Substitutions in an antibody Fv against a Leifsonia A/B barrel protein

The target is the stress-response A/B barrel domain-containing protein from Leifsonia xyli subsp. xyli.

Target sequence: MTIRHVVMLKLATEDPSERAEQVARIKAGIESLPAVVPEILSFEVGINALFSGENHDVVLIGDFADAEALQRYVDAPAHREIAGYIRTVVRGRSAVDFEL

Starting Fv, numbered sequentially along each chain: VH: QVQLVQSGAEVRKPGASVKVSCKASGDTLRNHGYSWVRQAPGQGLEWMGSIFPKYGVTAYAQKFQGRVTITADESTSTAYMELSSLRSEDTAIYYCARLDLEDTEADSWGKGTLVTVSS VL: DIQMTQSPSTLSASIGDRVTITCRASEGISNYLAWYQQKPGKAPKLLIYKASTLQSGAPSRFSGSGSGTDFTLTISSLQPDDFATYYCQQYYPNILTFGGGTKLEIK

Backbone model:
């Protein structure tokens, strides 16, 4: 059934200016995906507002029709571009995929 | 097939700087990431930092922050590593390694550049 | 930073032996673990990535296993060409960390 894909990212940089720039780039990149990846039923990007240093910096929440749709999203060229950038700037990634 | 060709051995005095080059033949720098890894005599491998030209990202190991600068020149397909304020413990072989953009494992390595720091 | 603890530091073995080398991460790294082989005077060579995927051209007697924090490299039947130093490396996400190495010597 519908899968909710939740990913939290912690950036590697300790510089606040660099973090803000990277967070903005991640948010813009992720928010561009629904226009070109039809498997995305909904997508939301949240920026951490509290307890910087302890909390992760960004959360993304997406809904997909099933596991196969999530896999097609993972393999989509547009997603792979943004994911490639993300991998170069994060020091931590946590994810939960659950059925609604 | 990529080949990573590194510059020749260097000898430096303490307090000096050294810049090592790594030319990637067979492809452009934008298609991969590049890491610098060093190995002191009889010691293990130590990551220094990486550059990802496609994304405009450079990352440094905390130990080397402030002393290492990694750059890339896409017109010559060459990555560079500069280490400043050299000490005798910086004597090592310095390797460049090519990283896959998907998984960032090091799939190709240069032959290494010996840097010797002595008085 | 993630610490990688590799053991043993030195291992003596005979041709034909089954050899295991272990690597432990200080925190979970999923399957983002590579194994490298290095011979004296040579650059490291990628052997295994994603904990268990054999690099193209690497001998099938090499295998990797594990996920999370505990990883193992196995050589099923040791050959003369396998006497070398082996390094594990975590490579996800942005910060790379090598284990201290295991020198595999002929007994």
């Amino acid at each position: 059934m519908t899968i909710r894909h939740v990913v939290m990212l912690k950036l590697a940089t300790e510089d606040p200016s660099e973090r803000a720039e990277q967070v903005a780039r991640i948010k813009a990149g992720i928010e561009s995906l629904p226009a070109v990846v039809p498997e995305i039923l909904s997508f939301e990007v949240g920026i951490n507002a509290l307890f910087s240093g302890e909390n992760h910096d960004v959360v993304l929440i997406g809904d997909f029709a099933d596991a196969e749709a999530l896999q097609r999203y993972v393999d989509a060229p547009a997603h792979r571009e943004i994911a490639g950038y993300i991998r170069t700037v994060v020091r931590g990634r946590s994810a939960v995929d659950f059925e609604l | 097939q990529v080949q990573l060709v590194q510059s020749g051995a260097e000898v430096r005095k303490p307090g000096a700087s050294v810049k090592v080059s790594c030319k990637a033949s067979g492809d452009t720098l934008r298609n991969h990431g590049y890491s610098w890894v060093r190995q002191a005599p009889g010691q293990g491998l130590e990551w220094m930092g990486s550059i990802f030209p496609k994304y405009g990202v450079t990352a440094y190991a905390q130990k080397f922050q402030g002393r290492v600068t990694i750059t890339a020149d896409e017109s010559t397909s060459t990555a560079y590593m500069e280490l400043s304020s050299l000490r005798s413990e910086d004597t090592a072989i310095y390797y460049c390694a090519r990283l896959d953009l998907e998984d960032t494992e090091a799939d190709s390595w240069g032959k290494g550049t010996l840097v010797t720091v002595s008085s | 930073d993630i610490q990688m603890t590799q053991s043993p530091s030195t291992l003596s073995a005979s041709i034909g032996d089954r050899v295991t080398i272990t690597c432990r991460a200080s925190e979970g790294i999923s399957n983002y673990l590579a194994w490298y082989q290095q011979k004296p005077g040579k650059a490291p060579k990628l052997l295994i990535y994603k904990a268990s995927t054999l690099q193209s051209g690497a001998p099938s007697r090499f295998s990797g296993s594990g996920s999370g924090t505990d990883f193992t490299l196995t050589i099923s039947s040791l050959q003369p060409d396998d006497f070398a130093t082996y390094y594990c490396q975590q490579y996800y996400p942005n910060i790379l960390t090598f284990g201290g190495g295991t020198k595999l010597e002929i007994k």

Every structure and binding outcome here comes from computation, and none from experiment.

Candidate 1. We begin with VH Y55L, in CDR-H2. Tyr55 makes a backbone hydrogen bond with the target's Arg25 and rests against its helical residues Gly84, Tyr85 and Thr88. Compared with the starting design, our first baseline, predicted binding is greatly reduced. The model finds no reliable placement for the Fv, so there are no new contacts to read. Leucine is hydrophobic too, but this patch probably needs the reach and flat face of a ring, since glycine leaves room for one to lie against the helix. We keep the baseline.

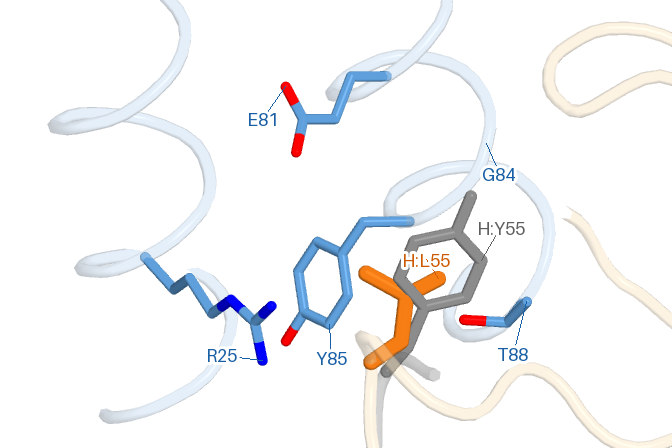
VH Y55L beside target Arg25, Glu81, Gly84, Tyr85 and Thr88, with the old side chain gray, the new one orange and the target's residues blue. Here and below, any dashes link polar atoms that lie close in one sampled model; only those that persist from model to model count as bonds in the text.

Candidate 2. VH Y55N comes together with VL Y92N. VH Tyr55 has the contacts just described, while VL Tyr92, in CDR-L3, only grazes the target's Arg93. The modelled interface deteriorates sharply, and the binding arrangement is again uncertain. We cannot separate the two substitutions, although removing the well-seated VH ring is the likelier cause. Neither is kept.

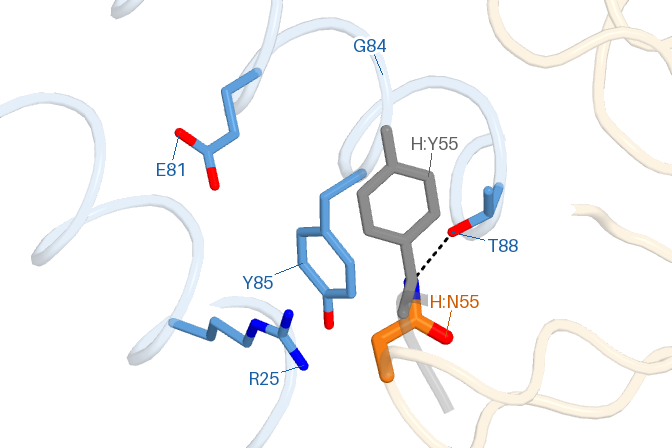
VH Y55N with target Arg25, Glu81, Gly84, Tyr85 and Thr88.

Candidate 3. Next is VL Y32E, in CDR-L1, where the tyrosine makes no consistent contact with the target. The predicted effect is positive. Glu32 forms a salt bridge with the target's Arg87, while VH Glu102 gives up its own bridge to that arginine and keeps one to Arg80. The gain plausibly comes from giving each arginine its own acidic partner. This becomes the baseline.

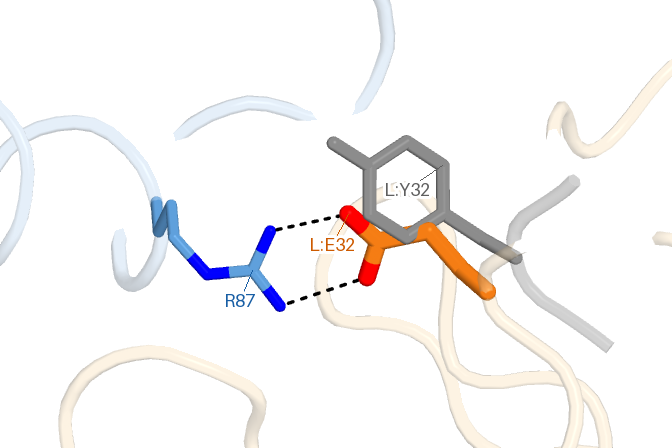
VL Y32E with target Arg87.

Candidate 4. VH F52Y adds a hydroxyl to a CDR-H2 ring that lies against the target's Thr88. Predicted binding is essentially unchanged. Tyrosine makes the same contact and finds no new partner, suggesting that the ring does the work. Phe52 stays.

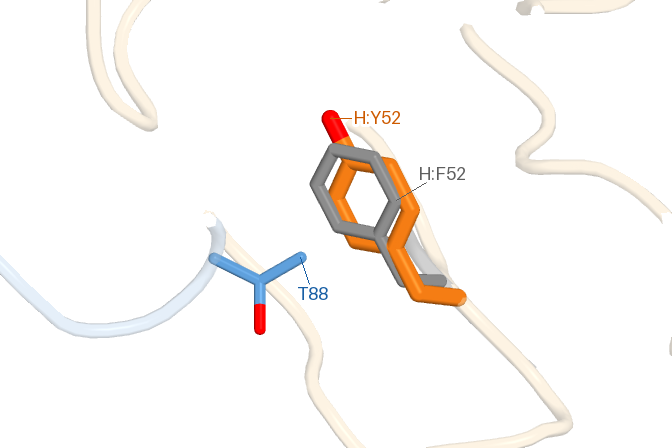
VH F52Y with target Thr88.

Candidate 5. Here we have VH Y55E and VL Y92D. VH Tyr55 still contacts the target's Arg25, Gly84, Tyr85 and Thr88, and VL Tyr92 now hydrogen-bonds to the backbone of target Arg93. This candidate is expected to be a much weaker binder, and its pose cannot be trusted. Acids might seem natural near arginines, but they probably cannot replace a ring's packing surface. Although the blame cannot be divided, all three candidates lacking VH Tyr55 fare very poorly. The baseline stands.

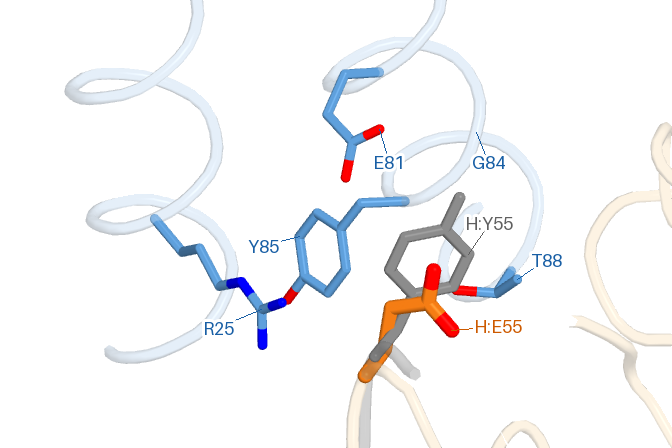
VH Y55E, with the variant laid onto the earlier design's pose, beside target Arg25, Glu81, Gly84, Tyr85 and Thr88.

Candidate 6. We move to CDR-H3 with VH E102F. Glu102 has a salt bridge to the target's Arg80 and a backbone hydrogen bond with Arg87. The predicted effect is negative. Phenylalanine preserves the hydrogen bond and leans on Arg80, but that nonpolar contact apparently cannot make up for leaving the arginine without an acidic partner. We discard it.

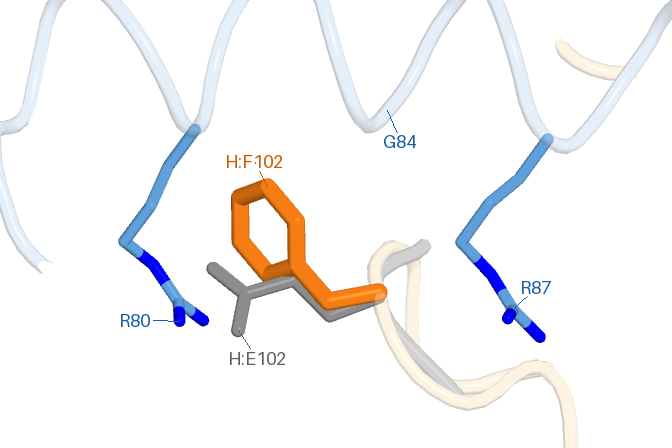
VH E102F with target Arg80, Gly84 and Arg87.

Candidate 7. VH F52L replaces the ring that meets the target's Thr88 with a branched aliphatic side chain. The modelled interface deteriorates severely, leaving no dependable pose. Since tyrosine is tolerated here, the position seems to need aromatic shape, and greasiness alone is insufficient. The ring may also support the loop that carries VH Tyr55. The baseline holds.

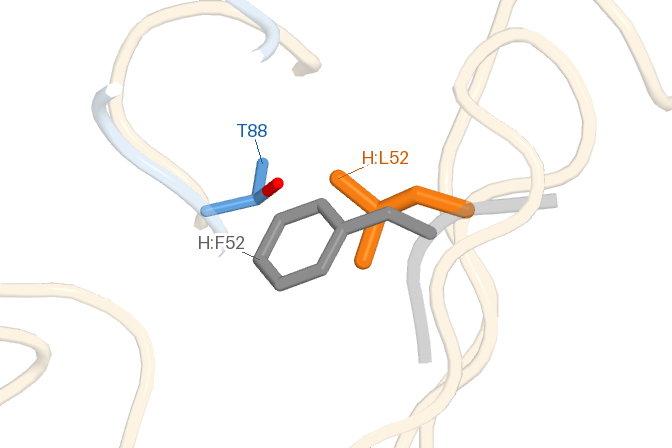
VH F52L with target Thr88.

Candidate 8. Now VH F52L is paired with VL P93Y. VH Phe52 contacts the target's Thr88, and VL Pro93, in CDR-L3, sits against target Val90 and Arg91, where a loop enters a strand. Predicted binding is far lower, with no convincing placement of the Fv. VH F52L does this alone, so we learn only that the VL tyrosine does not rescue it. Both are dropped.

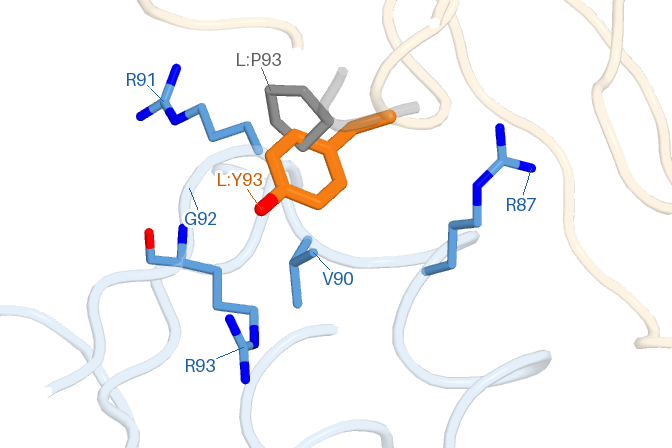
VL P93Y with target Arg87, Val90, Arg91, Gly92 and Arg93.

Candidate 9. VH E102L and VL P93G alter the glutamate that engages the target's Arg80 and Arg87, and the proline that covers its Val90 and Arg91. We get a design expected to be a weaker binder. VH Leu102 keeps the backbone hydrogen bond but offers Arg80 only packing, and VL Gly93 just brushes Arg87, Val90 and Arg91. Elsewhere, VH Thr104 settles against Arg87 and VL Asn94 gains a backbone-to-backbone hydrogen bond with Val90. The lost charge pair, the thinner packing or both probably outweigh these gains. Neither substitution is retained.

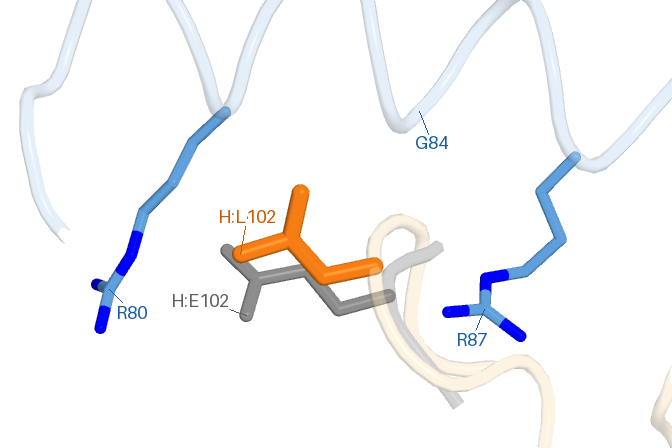
VH E102L with target Arg80, Gly84 and Arg87.

Candidate 10. VH D103Y and VL P93Y introduce two tyrosines. VH Asp103, in CDR-H3, has only a glancing contact with the target's Arg87, while VL Pro93 meets Val90 and Arg91. The predicted effect is about neutral. VH Tyr103 makes a backbone hydrogen bond with Arg87, and VL Tyr93 spreads across target Arg87, Val90, Arg91, Gly92 and Arg93. These extra contacts do not explain the flat result, and opposing effects could be cancelling. The baseline remains.

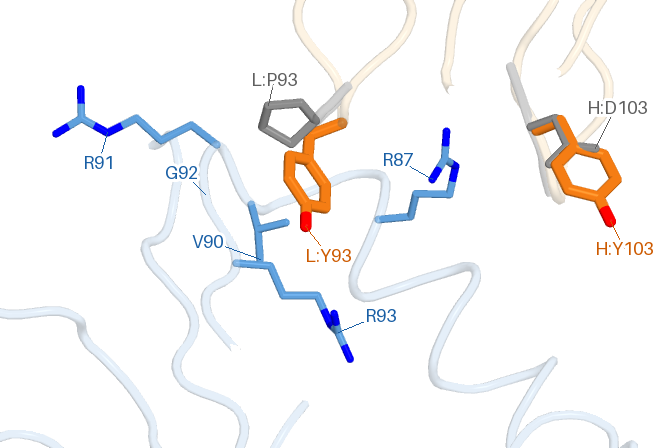
VL P93Y and VH D103Y with target Arg87, Val90, Arg91, Gly92 and Arg93.

Candidate 11. VL Y92F removes the hydroxyl from a residue that hydrogen-bonds to the backbone of the target's Arg93. Predicted binding stays about the same. Phenylalanine loses the bond and only skims that arginine, so the bond seems to contribute little in this design. We stay with tyrosine.

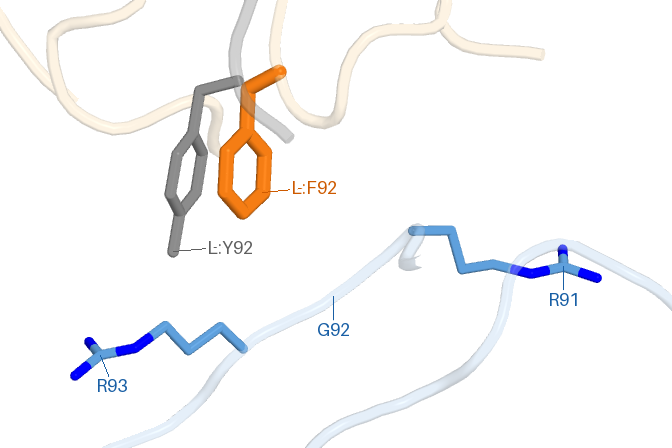
VL Y92F with target Arg91, Gly92 and Arg93.

Candidate 12. Consider VH E102S with VL P93V. Once more, the glutamate engages the target's Arg80 and Arg87, and the proline its Val90 and Arg91. The modelled interface improves. VH Ser102 retains the backbone hydrogen bond with Arg87, and the neighboring Asp103 takes over the salt bridge to Arg80. VL Val93 extends the proline's contacts to target Gly92. In addition, VL Glu32 gains a bridge to target Arg93 and VH Thr104 meets Arg87, although VH Val57 loses touch with Tyr85. Unlike with phenylalanine or leucine at VH 102, Arg80 still has an acidic partner, perhaps because a small serine lets Asp103 approach. Neither substitution can claim the credit alone, and both enter the baseline.

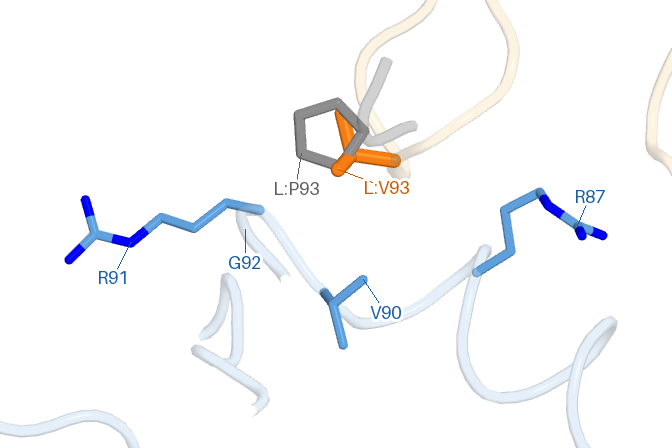
VL P93V with target Arg87, Val90, Arg91 and Gly92.

Candidate 13. VL E32D and VL V93F shorten one side chain and enlarge another. Glu32 bridges to the target's Arg87 and Arg93, and Val93 lies on its Val90, Arg91 and Gly92. Predicted binding is reduced. Asp32 holds no lasting contact, whereas Phe93 adds packing against both of those arginines and VL Asn94 gains a hydrogen bond to the Thr88 backbone. The bridge from VH Asp103 to Arg80 disappears, as does VL Tyr92's packing on target Arg93. Aspartate may simply be too short, though the bulky ring could also shift the fit. We keep the baseline.

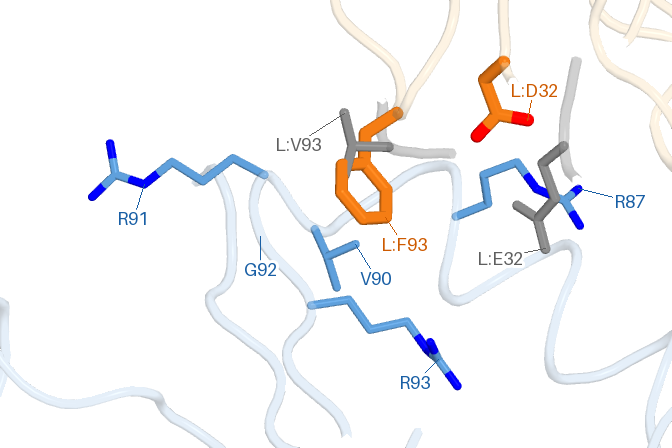
VL V93F and VL E32D with target Arg87, Val90, Arg91, Gly92 and Arg93.

Candidate 14. VH D103L replaces the aspartate that now pairs with the target's Arg80. The predicted effect is strongly negative. Leucine makes only faint contact with Gly84, Arg87 and Thr88. VL Val93 leaves target Val90, and VL Asn94 trades a backbone-to-backbone hydrogen bond with Arg87 for a bond to the Thr88 backbone. VL Lys50 no longer sits near the like-charged Arg80, but any relief is insufficient. Position 103 accepts tyrosine in candidate 10, where VH Glu102 is still present, so the likely problem here is removing Arg80's remaining acidic partner. Asp103 stays.

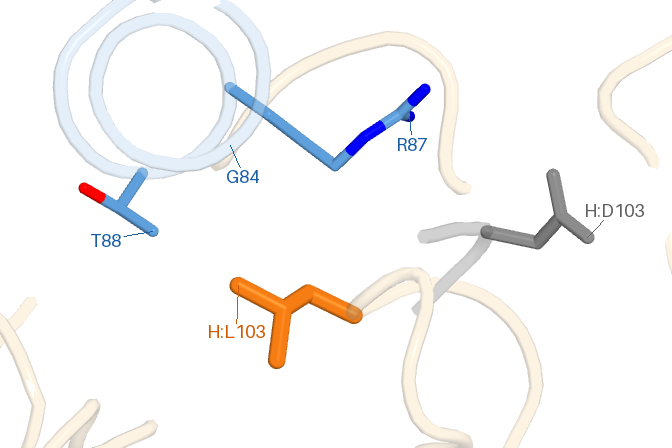
VH D103L, with the old binder laid onto the new pose, beside target Gly84, Arg87 and Thr88.

Candidate 15. VH T104Q lengthens a CDR-H3 side chain that rests on the target's Arg87. This design is expected to be a stronger binder. Glutamine keeps that contact, VL Glu32 now also packs against Arg87, and VL Tyr91 loses a backbone hydrogen bond with it. A better fit around the arginine is possible, but the contacts give no clear explanation. We carry Gln104 forward.

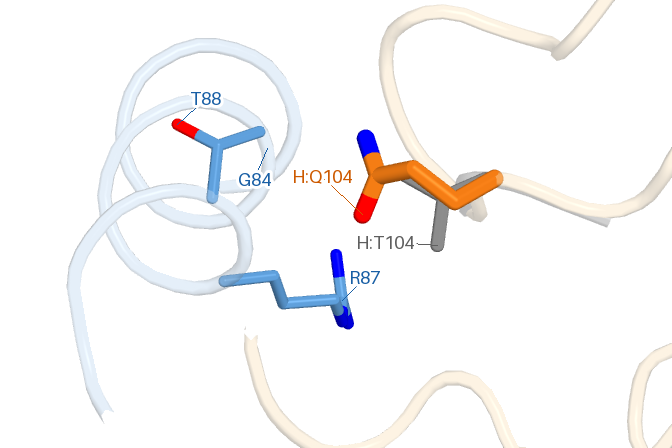
VH T104Q with target Gly84, Arg87 and Thr88.

Candidate 16. VL Y92Q replaces a tyrosine that now both lies against the target's Arg93 and hydrogen-bonds to its backbone. The modelled interface deteriorates. Glutamine hardly reaches Arg87 or Arg93, VL Glu32 loses its bridge to Arg93, and VL Asn94 stops packing on Val90. The cost probably reflects several contacts going with nothing gained in exchange. The baseline is unchanged.

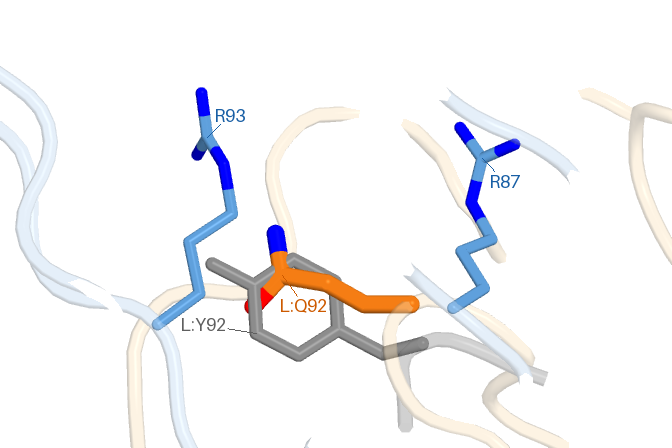
VL Y92Q with target Arg87 and Arg93.

Candidate 17. VL Y92A comes with VL N94Q. Tyr92 has the same hold on the target's Arg93, while Asn94, also in CDR-L3, makes backbone-to-backbone hydrogen bonds with Arg87 and Val90 and touches Thr88 and Val90. Predicted binding is improved. Ala92 only brushes Arg87 and Val90, and VL Glu32 again loses its bridge to Arg93. Gln94, however, preserves both backbone bonds, packs against Ala12 and Thr88, and adds a hydrogen bond to the Thr88 backbone. Its extra reach may compensate for the losses, or alanine may let the loop settle better; neither substitution is tested alone. Both join the baseline.

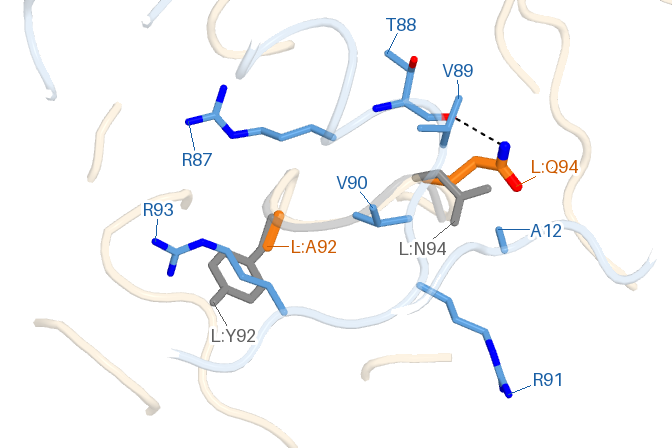
VL N94Q and VL Y92A with target Ala12, Arg87, Thr88, Val89, Val90, Arg91 and Arg93.

Candidate 17 is the best design overall, carrying VH E102S and T104Q with VL Y32E, Y92A, P93V and N94Q. Its interface is modelled with confidence, and its predicted binding is far better than that of the starting Fv.

Final sequence: VH: QVQLVQSGAEVRKPGASVKVSCKASGDTLRNHGYSWVRQAPGQGLEWMGSIFPKYGVTAYAQKFQGRVTITADESTSTAYMELSSLRSEDTAIYYCARLDLSDQEADSWGKGTLVTVSS VL: DIQMTQSPSTLSASIGDRVTITCRASEGISNELAWYQQKPGKAPKLLIYKASTLQSGAPSRFSGSGSGTDFTLTISSLQPDDFATYYCQQYAVQILTFGGGTKLEIK

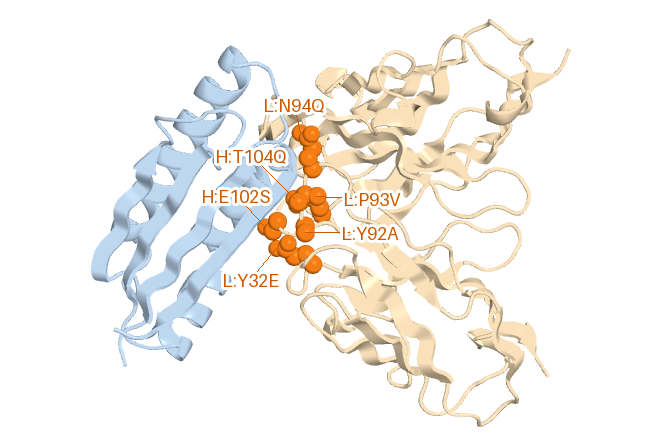
The whole final complex, with the target pale blue, the binder pale orange and the side chains that differ from the start as orange spheres.

So what does this target want? The predictions favor aromatic rings against its helical surface: phenylalanine or tyrosine at VH 52 for Thr88, and tyrosine at VH 55 for Gly84, Tyr85 and Thr88. Beside them, VH Val57 touches Thr88 and VH Lys54 pairs with Glu81, though neither is varied. They also favor a separate acid for each of two target arginines, with VL Glu32 serving Arg87 and VH Asp103 serving Arg80, next to a small Ser102. Glutamine is preferred to threonine at VH 104.

In CDR-L3, the favored combination is a small VL Ala92, a compact hydrophobic Val93 on target Val90 and Arg91, and a long polar Gln94 reaching Ala12 and Thr88 while its backbone bonds to Arg87 and Val90. Contact with target Arg93 appears dispensable in that setting.

The predictions argue against removing either CDR-H2 ring, leaving Arg80 without an acid, or putting glutamine alone at VL 92, and probably against shortening VL Glu32. An aromatic ring at VL 93 touches more of the target, but no candidate carrying one is predicted to bind better.